# Side-chain edits in a minibinder directed at flavin reductase

The target is a flavin reductase from Terriglobia, and the sequence used here may represent a single domain of the protein. The site considered is assembled from loops and the neighbouring strands and helices, and it presents a mixture of charged, polar and nonpolar residues.

Target sequence: MIEFLSLSSAPPPAHFQTTGETPLLQDAFREACARYATGITVATVTDSGGRPHGLTANSFSSVSWKPPMVLVCVDHGATAHDRFYAADSFAINILSDRQRDLSIRFAGPADERFEGLDWHPGPETGAPLLPGVLAWLECRTVHRVEAGDHTVFIGEVKSAGGTGEAQPLVYFLRQYRLLQL

Starting binder sequence: MFKGLSLKEKYELYKELFEELREWAEENGLSEEEAYELRREFREFMKEQFGEDAMDIALAKFGPLI

Here is the predicted structure of the unmutated complex.
């Protein structure tokens, strides 16, 4: 039997299970999802006035090989949601282990996200590409699928790039983690 | 009164009201486009009530996904 030490900030429960009751099921759902380790992305769009918008998301997935397609899920309540909905393209910026601050920045106040940041428009779509990311994908939006309190944005990849020299920023148990190789 | 609620209470209230809105839209047969516009209007109203960016901060702190 492995005992988990309790910590002062929202530590994960040692064991959880529930069914049928919405508040308890949502707690178990959150705990289950927290155990699926992910990378971290910043999803970005450009509005009709040329202004950049974006948010931190770990809800990224590859979808298709031919054609190359990906998805990202955006909460209906997120400030950037309507910008993604209105745009016909978006970019995915996959963060390196050196970009935890960038992840925090794009989860914070929207008007501070791009201030002073050296981003540039992607060559295929104009969607913002962030500096120094592990990898990036420029996408044309092909579907917007309502799923509960999120929209799933499915995009066809029009260009991609990245670096092979860095490690990913990892998210596990609702904390930023680093790979140990 | 929203001004008397903690950030966590505001998040929970927002999610509860959003769920009720979604269910109402389904029960009344709104098209995808109509439901989207209703959600957009509701989101804008809630941003006015919570203050600028409070929603993004609450979603990041209390949501199941980033």
């Amino acid at each position: 039997m492995i005992e988990f030490l309790s910590l002062s900030s929202a530590p994960p429960p040692a064991h959880f299970q529930t069914t049928g009751e919405t508040p308890l099921l949502q707690d178990a759902f959150r705990e289950a999802c927290a155990r699926y380790a992910t990378g971290i992305t910043v999803a970005t769009v450009t509005d009709s006035g040329g202004r950049p918008h974006g948010l931190t998301a770990n809800s990224f997935s590859s979808v298709s090989w031919k054609p190359p397609m990906v998805l990202v899920c955006v909460d209906h309540g997120a400030t950037a949601h309507d910008r993604f909905y209105a745009a016909d393209s978006f970019a995915i910026n996959i963060l390196s282990d050196r970009q935890r601050d960038l992840s925090i920045r794009f989860a914070g106040p929207a008007d501070e996200r791009f201030e002073g940041l050296d981003w540039h428009p992607g060559p295929e779509t104009g969607a913002p590409l962030l500096p120094g990311v592990l990898a990036w994908l420029e996408c044309r939006t092909v579907h917007r699928v309502e799923a509960g309190d999120h929209t799933v944005f499915i995009g066809e990849v029009k260009s991609a790039g990245g670096t092979g020299e860095a490690q990913p920023l990892v998210y596990f148990l609702r904390q930023y983690r680093l790979l140990q190789l | 009164m929203f001004k008397g609620l903690s950030l966590k209470e505001k998040y929970e209230l927002y999610k509860e009201l959003f769920e009720e809105l979604r269910e109402w839209a389904e029960e009344n047969g709104l098209s995808e486009e109509e439901a989207y516009e209703l959600r957009r209007e509701f989101r804008e109203f809630m941003k006015e009530q919570f203050g600028e960016d409070a929603m993004d901060i609450a979603l990041a702190k209390f949501g199941p996904l980033i």

All structures and binding outcomes described here are computational predictions, and none has been measured experimentally. The starting design is a helical minibinder of 66 residues that cannot be placed on the target with confidence. Each trial makes an edit to the running best and is compared with it.

## Trial 1: K61E

The edit reverses the charge of K61, in helix 3 of the binder. Because the starting pose is uncertain, the lysine has no assignable contacts. Within the binder, the K61E change increases its predicted affinity for the target, and it is carried forward.

E61 forms a backbone hydrogen bond to target R174. A backbone bond does not by itself explain a preference for glutamate, although removing a positive charge near an arginine may make docking more favorable.

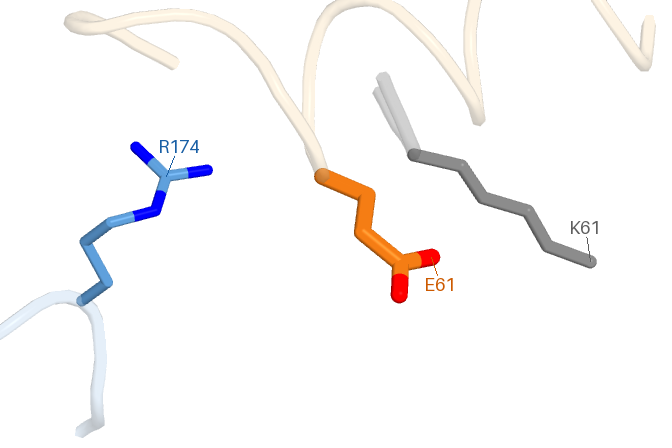
The K61E edit beside target R174, with the old side chain in gray, the new one in orange and the target residue in blue. These views use one predicted model apiece and draw its polar contacts as dashes; the discussion ignores those that don't recur across predictions.

## Trial 2: R43F

Phenylalanine replaces R43 in binder helix 2. The arginine lies against target H76 and G77, donates a hydrogen bond to the H76 backbone and forms a salt bridge with D82. The R43F variant is predicted to bind the target far less avidly than the running best, and it is discarded.

The variant has no reliable placement. A phenyl ring supplies neither a charge nor a hydrogen bond donor, so the edit probably removes a polar anchor.

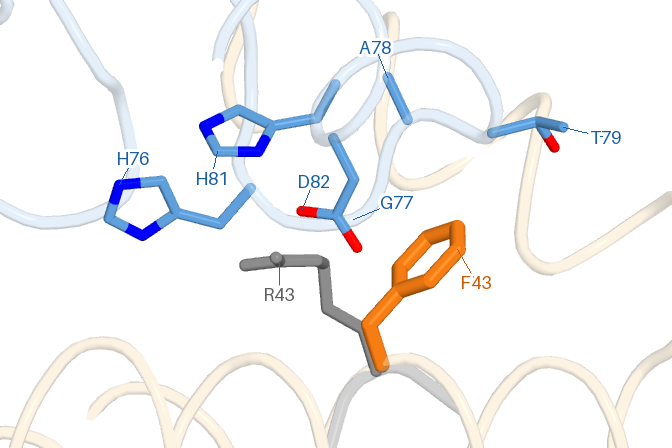
R43F, with the variant laid onto the earlier design's pose, near target H76, G77, A78 and D82.

## Trial 3: R22D

R22, in binder helix 1, rests against target G148 and is changed to aspartate. For binding to the target, R22D is predicted to be detrimental, so the arginine stays.

The binder again lacks a dependable pose. Aspartate may be too short to reach G148, and it may also be repelled by the nearby target residues E146 and D149.

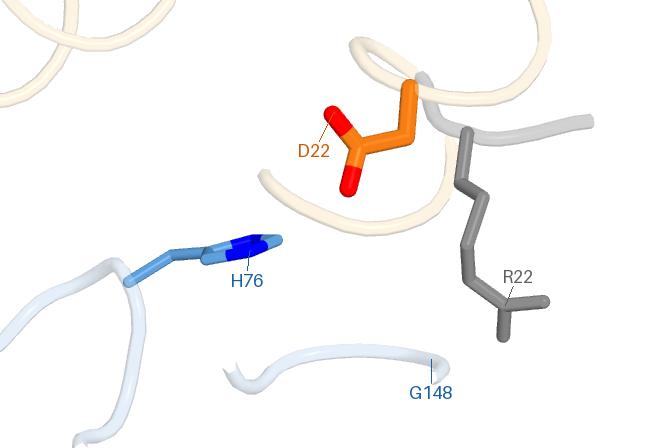
R22D, shown with target H76 and G148.

## Trial 4: I66L

The binder's C-terminal residue, I66, becomes leucine. The isoleucine nestles among target I40, T56, A57, N58 and Y171 and makes a backbone hydrogen bond to N58. The I66L change leaves the computed affinity essentially unaltered, and it is not adopted.

Leucine keeps the hydrogen bond and the same neighbours apart from A57. This part of the target appears to accept either branching pattern in an aliphatic side chain of this size.

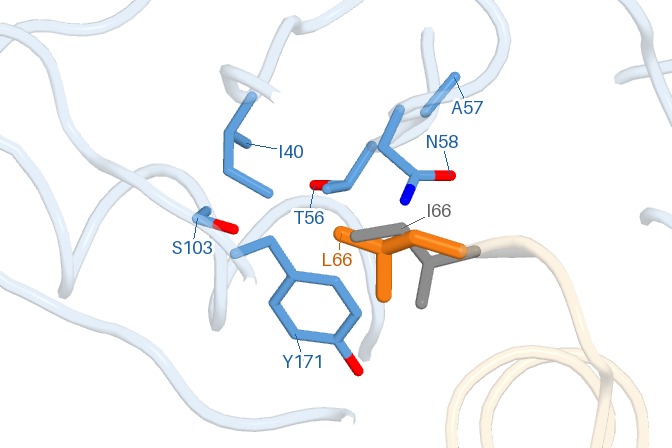
I66L among target I40, T56, A57, N58 and Y171.

## Trial 5: A60S

Serine replaces A60 in binder helix 3, where alanine only grazes target A107, Y171 and R174. The A60S variant is expected to bind about as well as the running best, which keeps its alanine.

Serine retains just a marginal contact with A107. The position seems peripheral, with no target partner for the added hydroxyl.

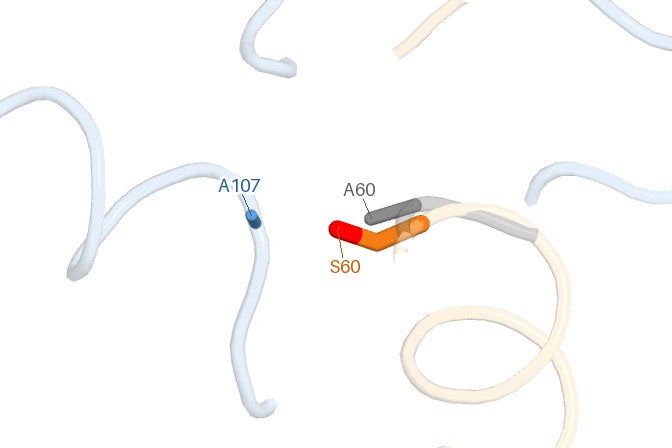
A60S beside target A107.

## Trial 6: L59I

L59, also in binder helix 3, lies over target D75, G77 and A78 and is exchanged for isoleucine. For binding to the target, L59I is predicted to be strongly beneficial, and it joins K61E in the running best.

Isoleucine touches the same target residues, but the pose shifts and binder K15 comes to rest against target D149. Branching at the β-carbon moves bulk closer to the helix, which may seat the binder better on the small residues G77 and A78. The local contacts alone do not account for the size of the gain.

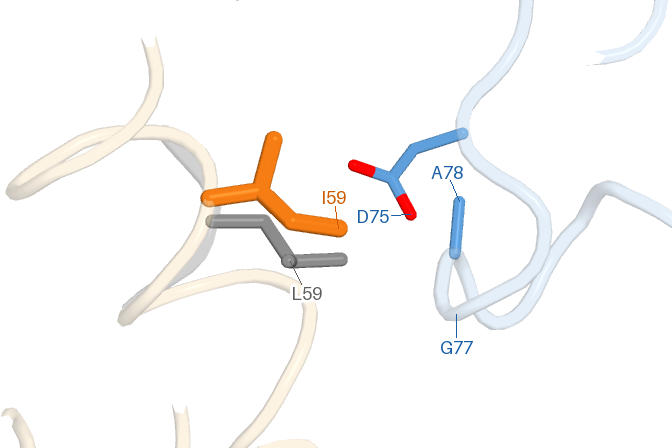
L59I with target D75, G77 and A78.

## Trial 7: F18E

Glutamate replaces F18 in binder helix 1, whose ring contacts target H76 and D149. Within the binder, the F18E change increases its modelled affinity for the target, and it is retained.

E18 preserves both contacts and adds a hydrogen bond to H76, while binder R22 gains one to the backbone of target G148. These bonds plausibly outweigh the cost of placing a carboxylate near D149, on a surface that may be too polar to reward a phenyl ring.

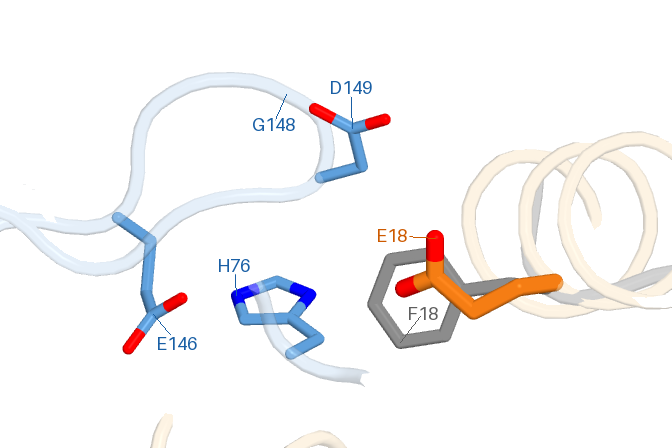
F18E with target H76, E146, G148 and D149.

## Trial 8: R43M

Binder R43, which now bonds to the backbone of target H76 and pairs with D82, is changed to methionine. The R43M variant is predicted to bind much less avidly than the running best and is set aside.

No trustworthy pose emerges. Methionine is long and flexible, yet it fares as poorly as the rigid phenylalanine, which suggests that the important loss in both cases is the charged, hydrogen-bonding tip.

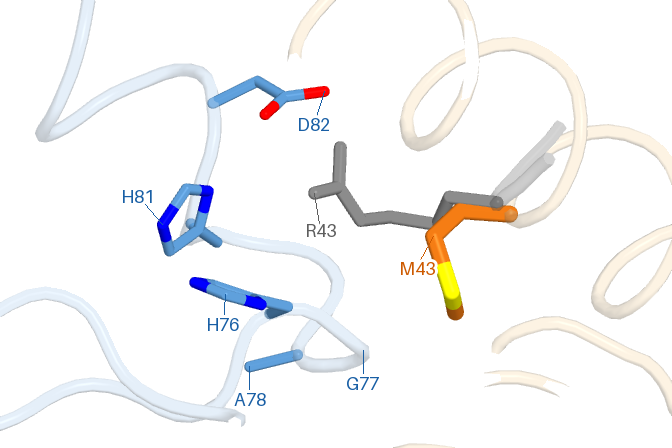
R43M near target H76, G77, A78 and D82.

## Trial 9: K15Y

Tyrosine replaces K15 in binder helix 1. The lysine forms salt bridges with target D75 and D149 and lies against the latter. For predicted binding, K15Y is strongly detrimental, and the lysine is kept.

Tyrosine contacts both aspartates and hydrogen-bonds to D75, but it cannot offset their charge, which is the likely cost. The binder's tail also loosens: P64 loses contact with target C33, and I66 loses its main-chain hydrogen bond with target N58.

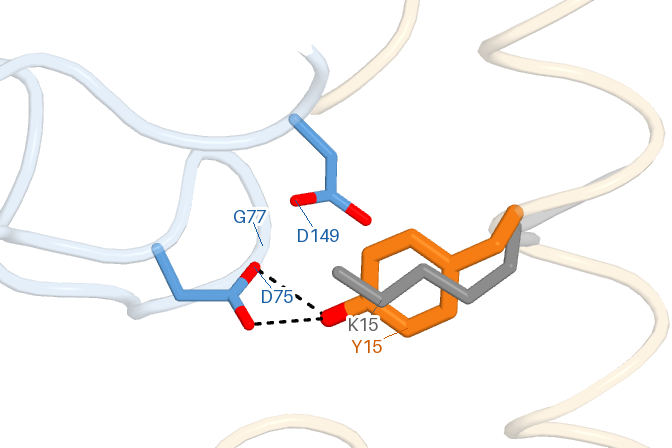
K15Y with target D75, G77 and D149.

## Trial 10: R39K

R39, in binder helix 2, becomes lysine. The arginine leans on target H76, hydrogen-bonds to it and forms a salt bridge with E146. The R39K change decreases the binder's predicted affinity and is not carried forward.

Lysine keeps the salt bridge but gives up H76, while binder M55 gains contact with target G77. Positive charge alone apparently does not reproduce what arginine does here.

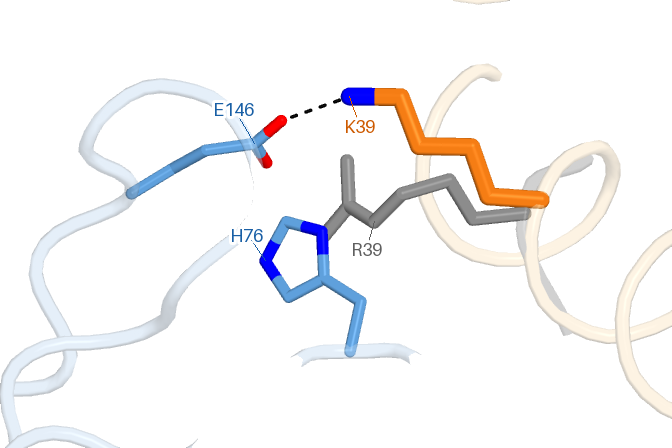
R39K beside target H76 and E146.

## Trial 11: R39H

The same binder arginine, still engaged with target H76 and E146, is changed to histidine. The R39H variant is expected to bind about as well as the running best, and R39 remains in place.

Histidine makes no persistent contact with the target, and binder R43 loses its bond to the H76 backbone. Since histidine gives up more than lysine yet fares better, the loss of H76 cannot by itself explain the lysine result. The contacts leave this ordering unexplained.

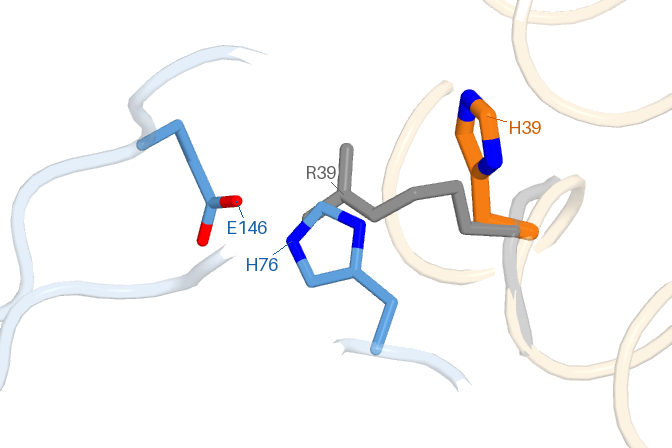
R39H beside target H76 and E146.

## Trial 12: M55L

Leucine replaces M55 in binder helix 3, which only brushes target G77. For binding to the target, M55L is computed to be detrimental, so methionine is retained.

Leucine meets G77 just as lightly. Elsewhere, binder R43 gains contact with G77, but K15 no longer lies against target D149 and binder E52 loses a backbone hydrogen bond to target T79. The branched side chain may act indirectly, by altering how the helices sit.

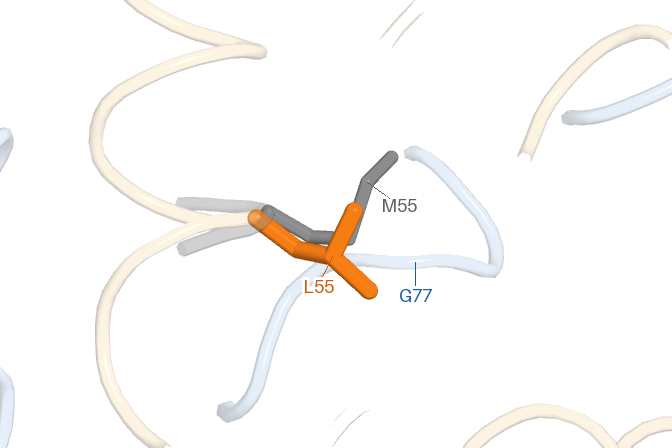
M55L beside target G77.

## Trial 13: R43K

Lysine replaces binder R43, which holds the target's H76 backbone and D82 side chain. Within the binder, the R43K change increases its predicted affinity for the target, and the variant becomes the running best.

K43 keeps the D82 salt bridge, lies against G77 and hydrogen-bonds to the backbones of both H76 and A78. Its compact ammonium group probably fits this loop better than a guanidinium group, while keeping the charge that phenylalanine and methionine lack.

Other contacts change too. Binder L65 meets target S59, and binder E44 no longer sits close to the like-charged D82. Against this, binder E52 loses its bond to target T79, and binder E18 loses its bond to H76 and approaches target D75.

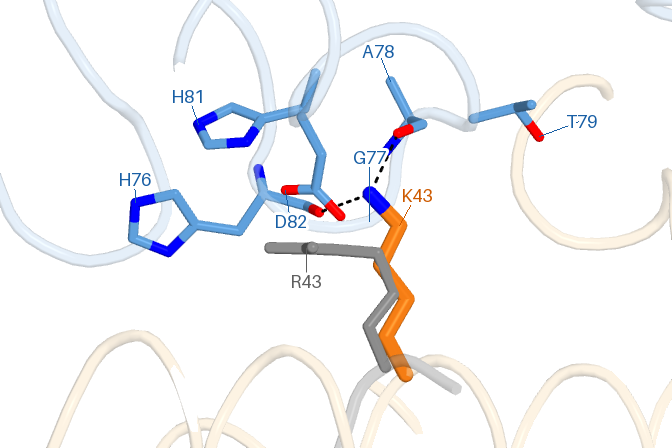
R43K with target H76, G77, A78 and D82.

## Trial 14: K15Y

Tyrosine is introduced at binder position 15, this time alongside K43. The lysine it replaces still bridges target D75 and D149. The K15Y variant is predicted to bind less avidly than the running best and is dropped.

Tyrosine again touches both aspartates and bonds to D75. Binder E18 regains its bond to target H76 and moves clear of the aspartates, and binder E61 bonds to target R174, although the contact between L65 and S59 is lost. The gains appear insufficient to replace the salt bridges.

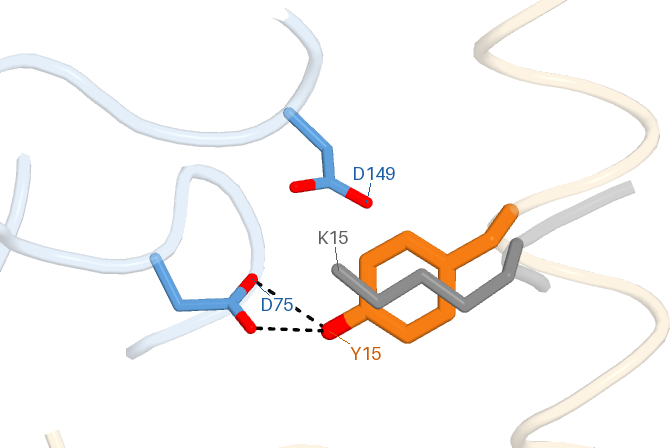
K15Y with target D75 and D149.

## Trial 15: K15L

Binder K15, paired with target D75 and D149, is changed to leucine. For binding to the target, K15L is predicted to be strongly detrimental, and the running best is unchanged.

Leucine makes only glancing contact with D149. Binder E18 again bonds to H76 and leaves the aspartates, while binder Y36 and K43 gain contact with target D82 and H76, respectively. Together with the tyrosine results, this suggests that the acidic pair calls for a positive partner.

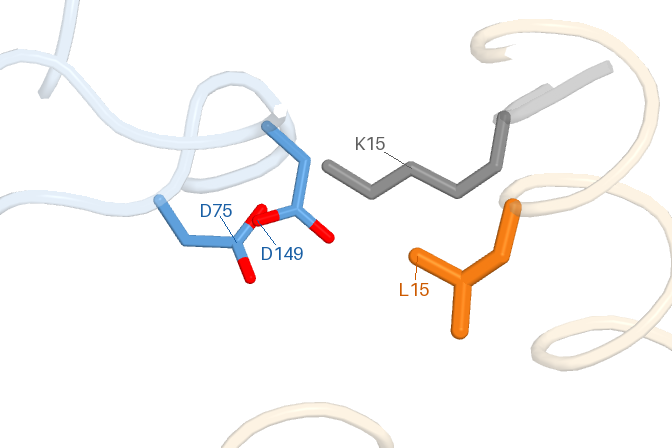
K15L with target D75 and D149.

## The resulting design

The best design overall carries K61E, L59I, F18E and R43K. It is predicted to bind far better than the starting design, and its interface is modelled with confidence.

Final binder sequence: MFKGLSLKEKYELYKELEEELREWAEENGLSEEEAYELRREFKEFMKEQFGEDAMDIAIAEFGPLI

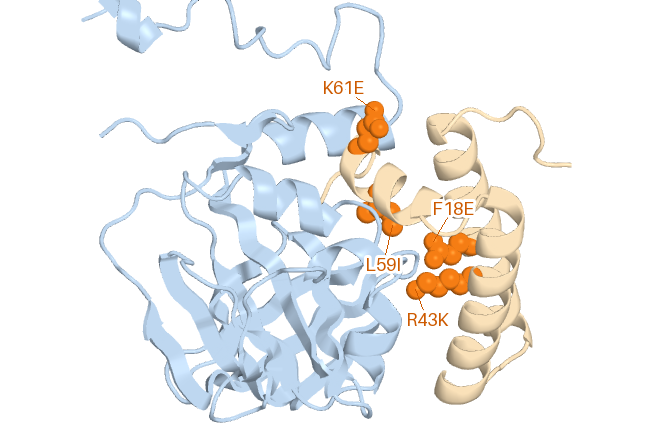
The whole final complex, with the target in pale blue, the binder in pale orange and the side chains that differ from the start as orange spheres.

## What the target favors in a binder

The predictions favor positive charges on either side of the target loop running from H76 to T79. Lysine at binder position 15 pairs with D75 and D149. At position 43, lysine does better than arginine, engaging both D82 and the loop backbone. Against the loop itself, isoleucine at position 59 is much preferred to leucine.

Around this core, the predictions favor glutamate at binder positions 18 and 61, arginine at 22 and methionine at 55. The basis for the glutamates is uncertain, since in the final complex E18 lies near target aspartates and E61 makes only a backbone bond, now to target R30. Position 66 accepts isoleucine or leucine against target I40 and Y171, position 60 alanine or serine, and position 39 arginine or histidine. Binder Y36 and R40 also engage target D82, and binder D56 engages target T79 and R113, but their contributions are untested.

The changes most clearly to avoid are aromatic or aliphatic replacements for the cations at positions 15 and 43. Aspartate at 22, lysine at 39 and leucine at 55 carry smaller but clear predicted penalties.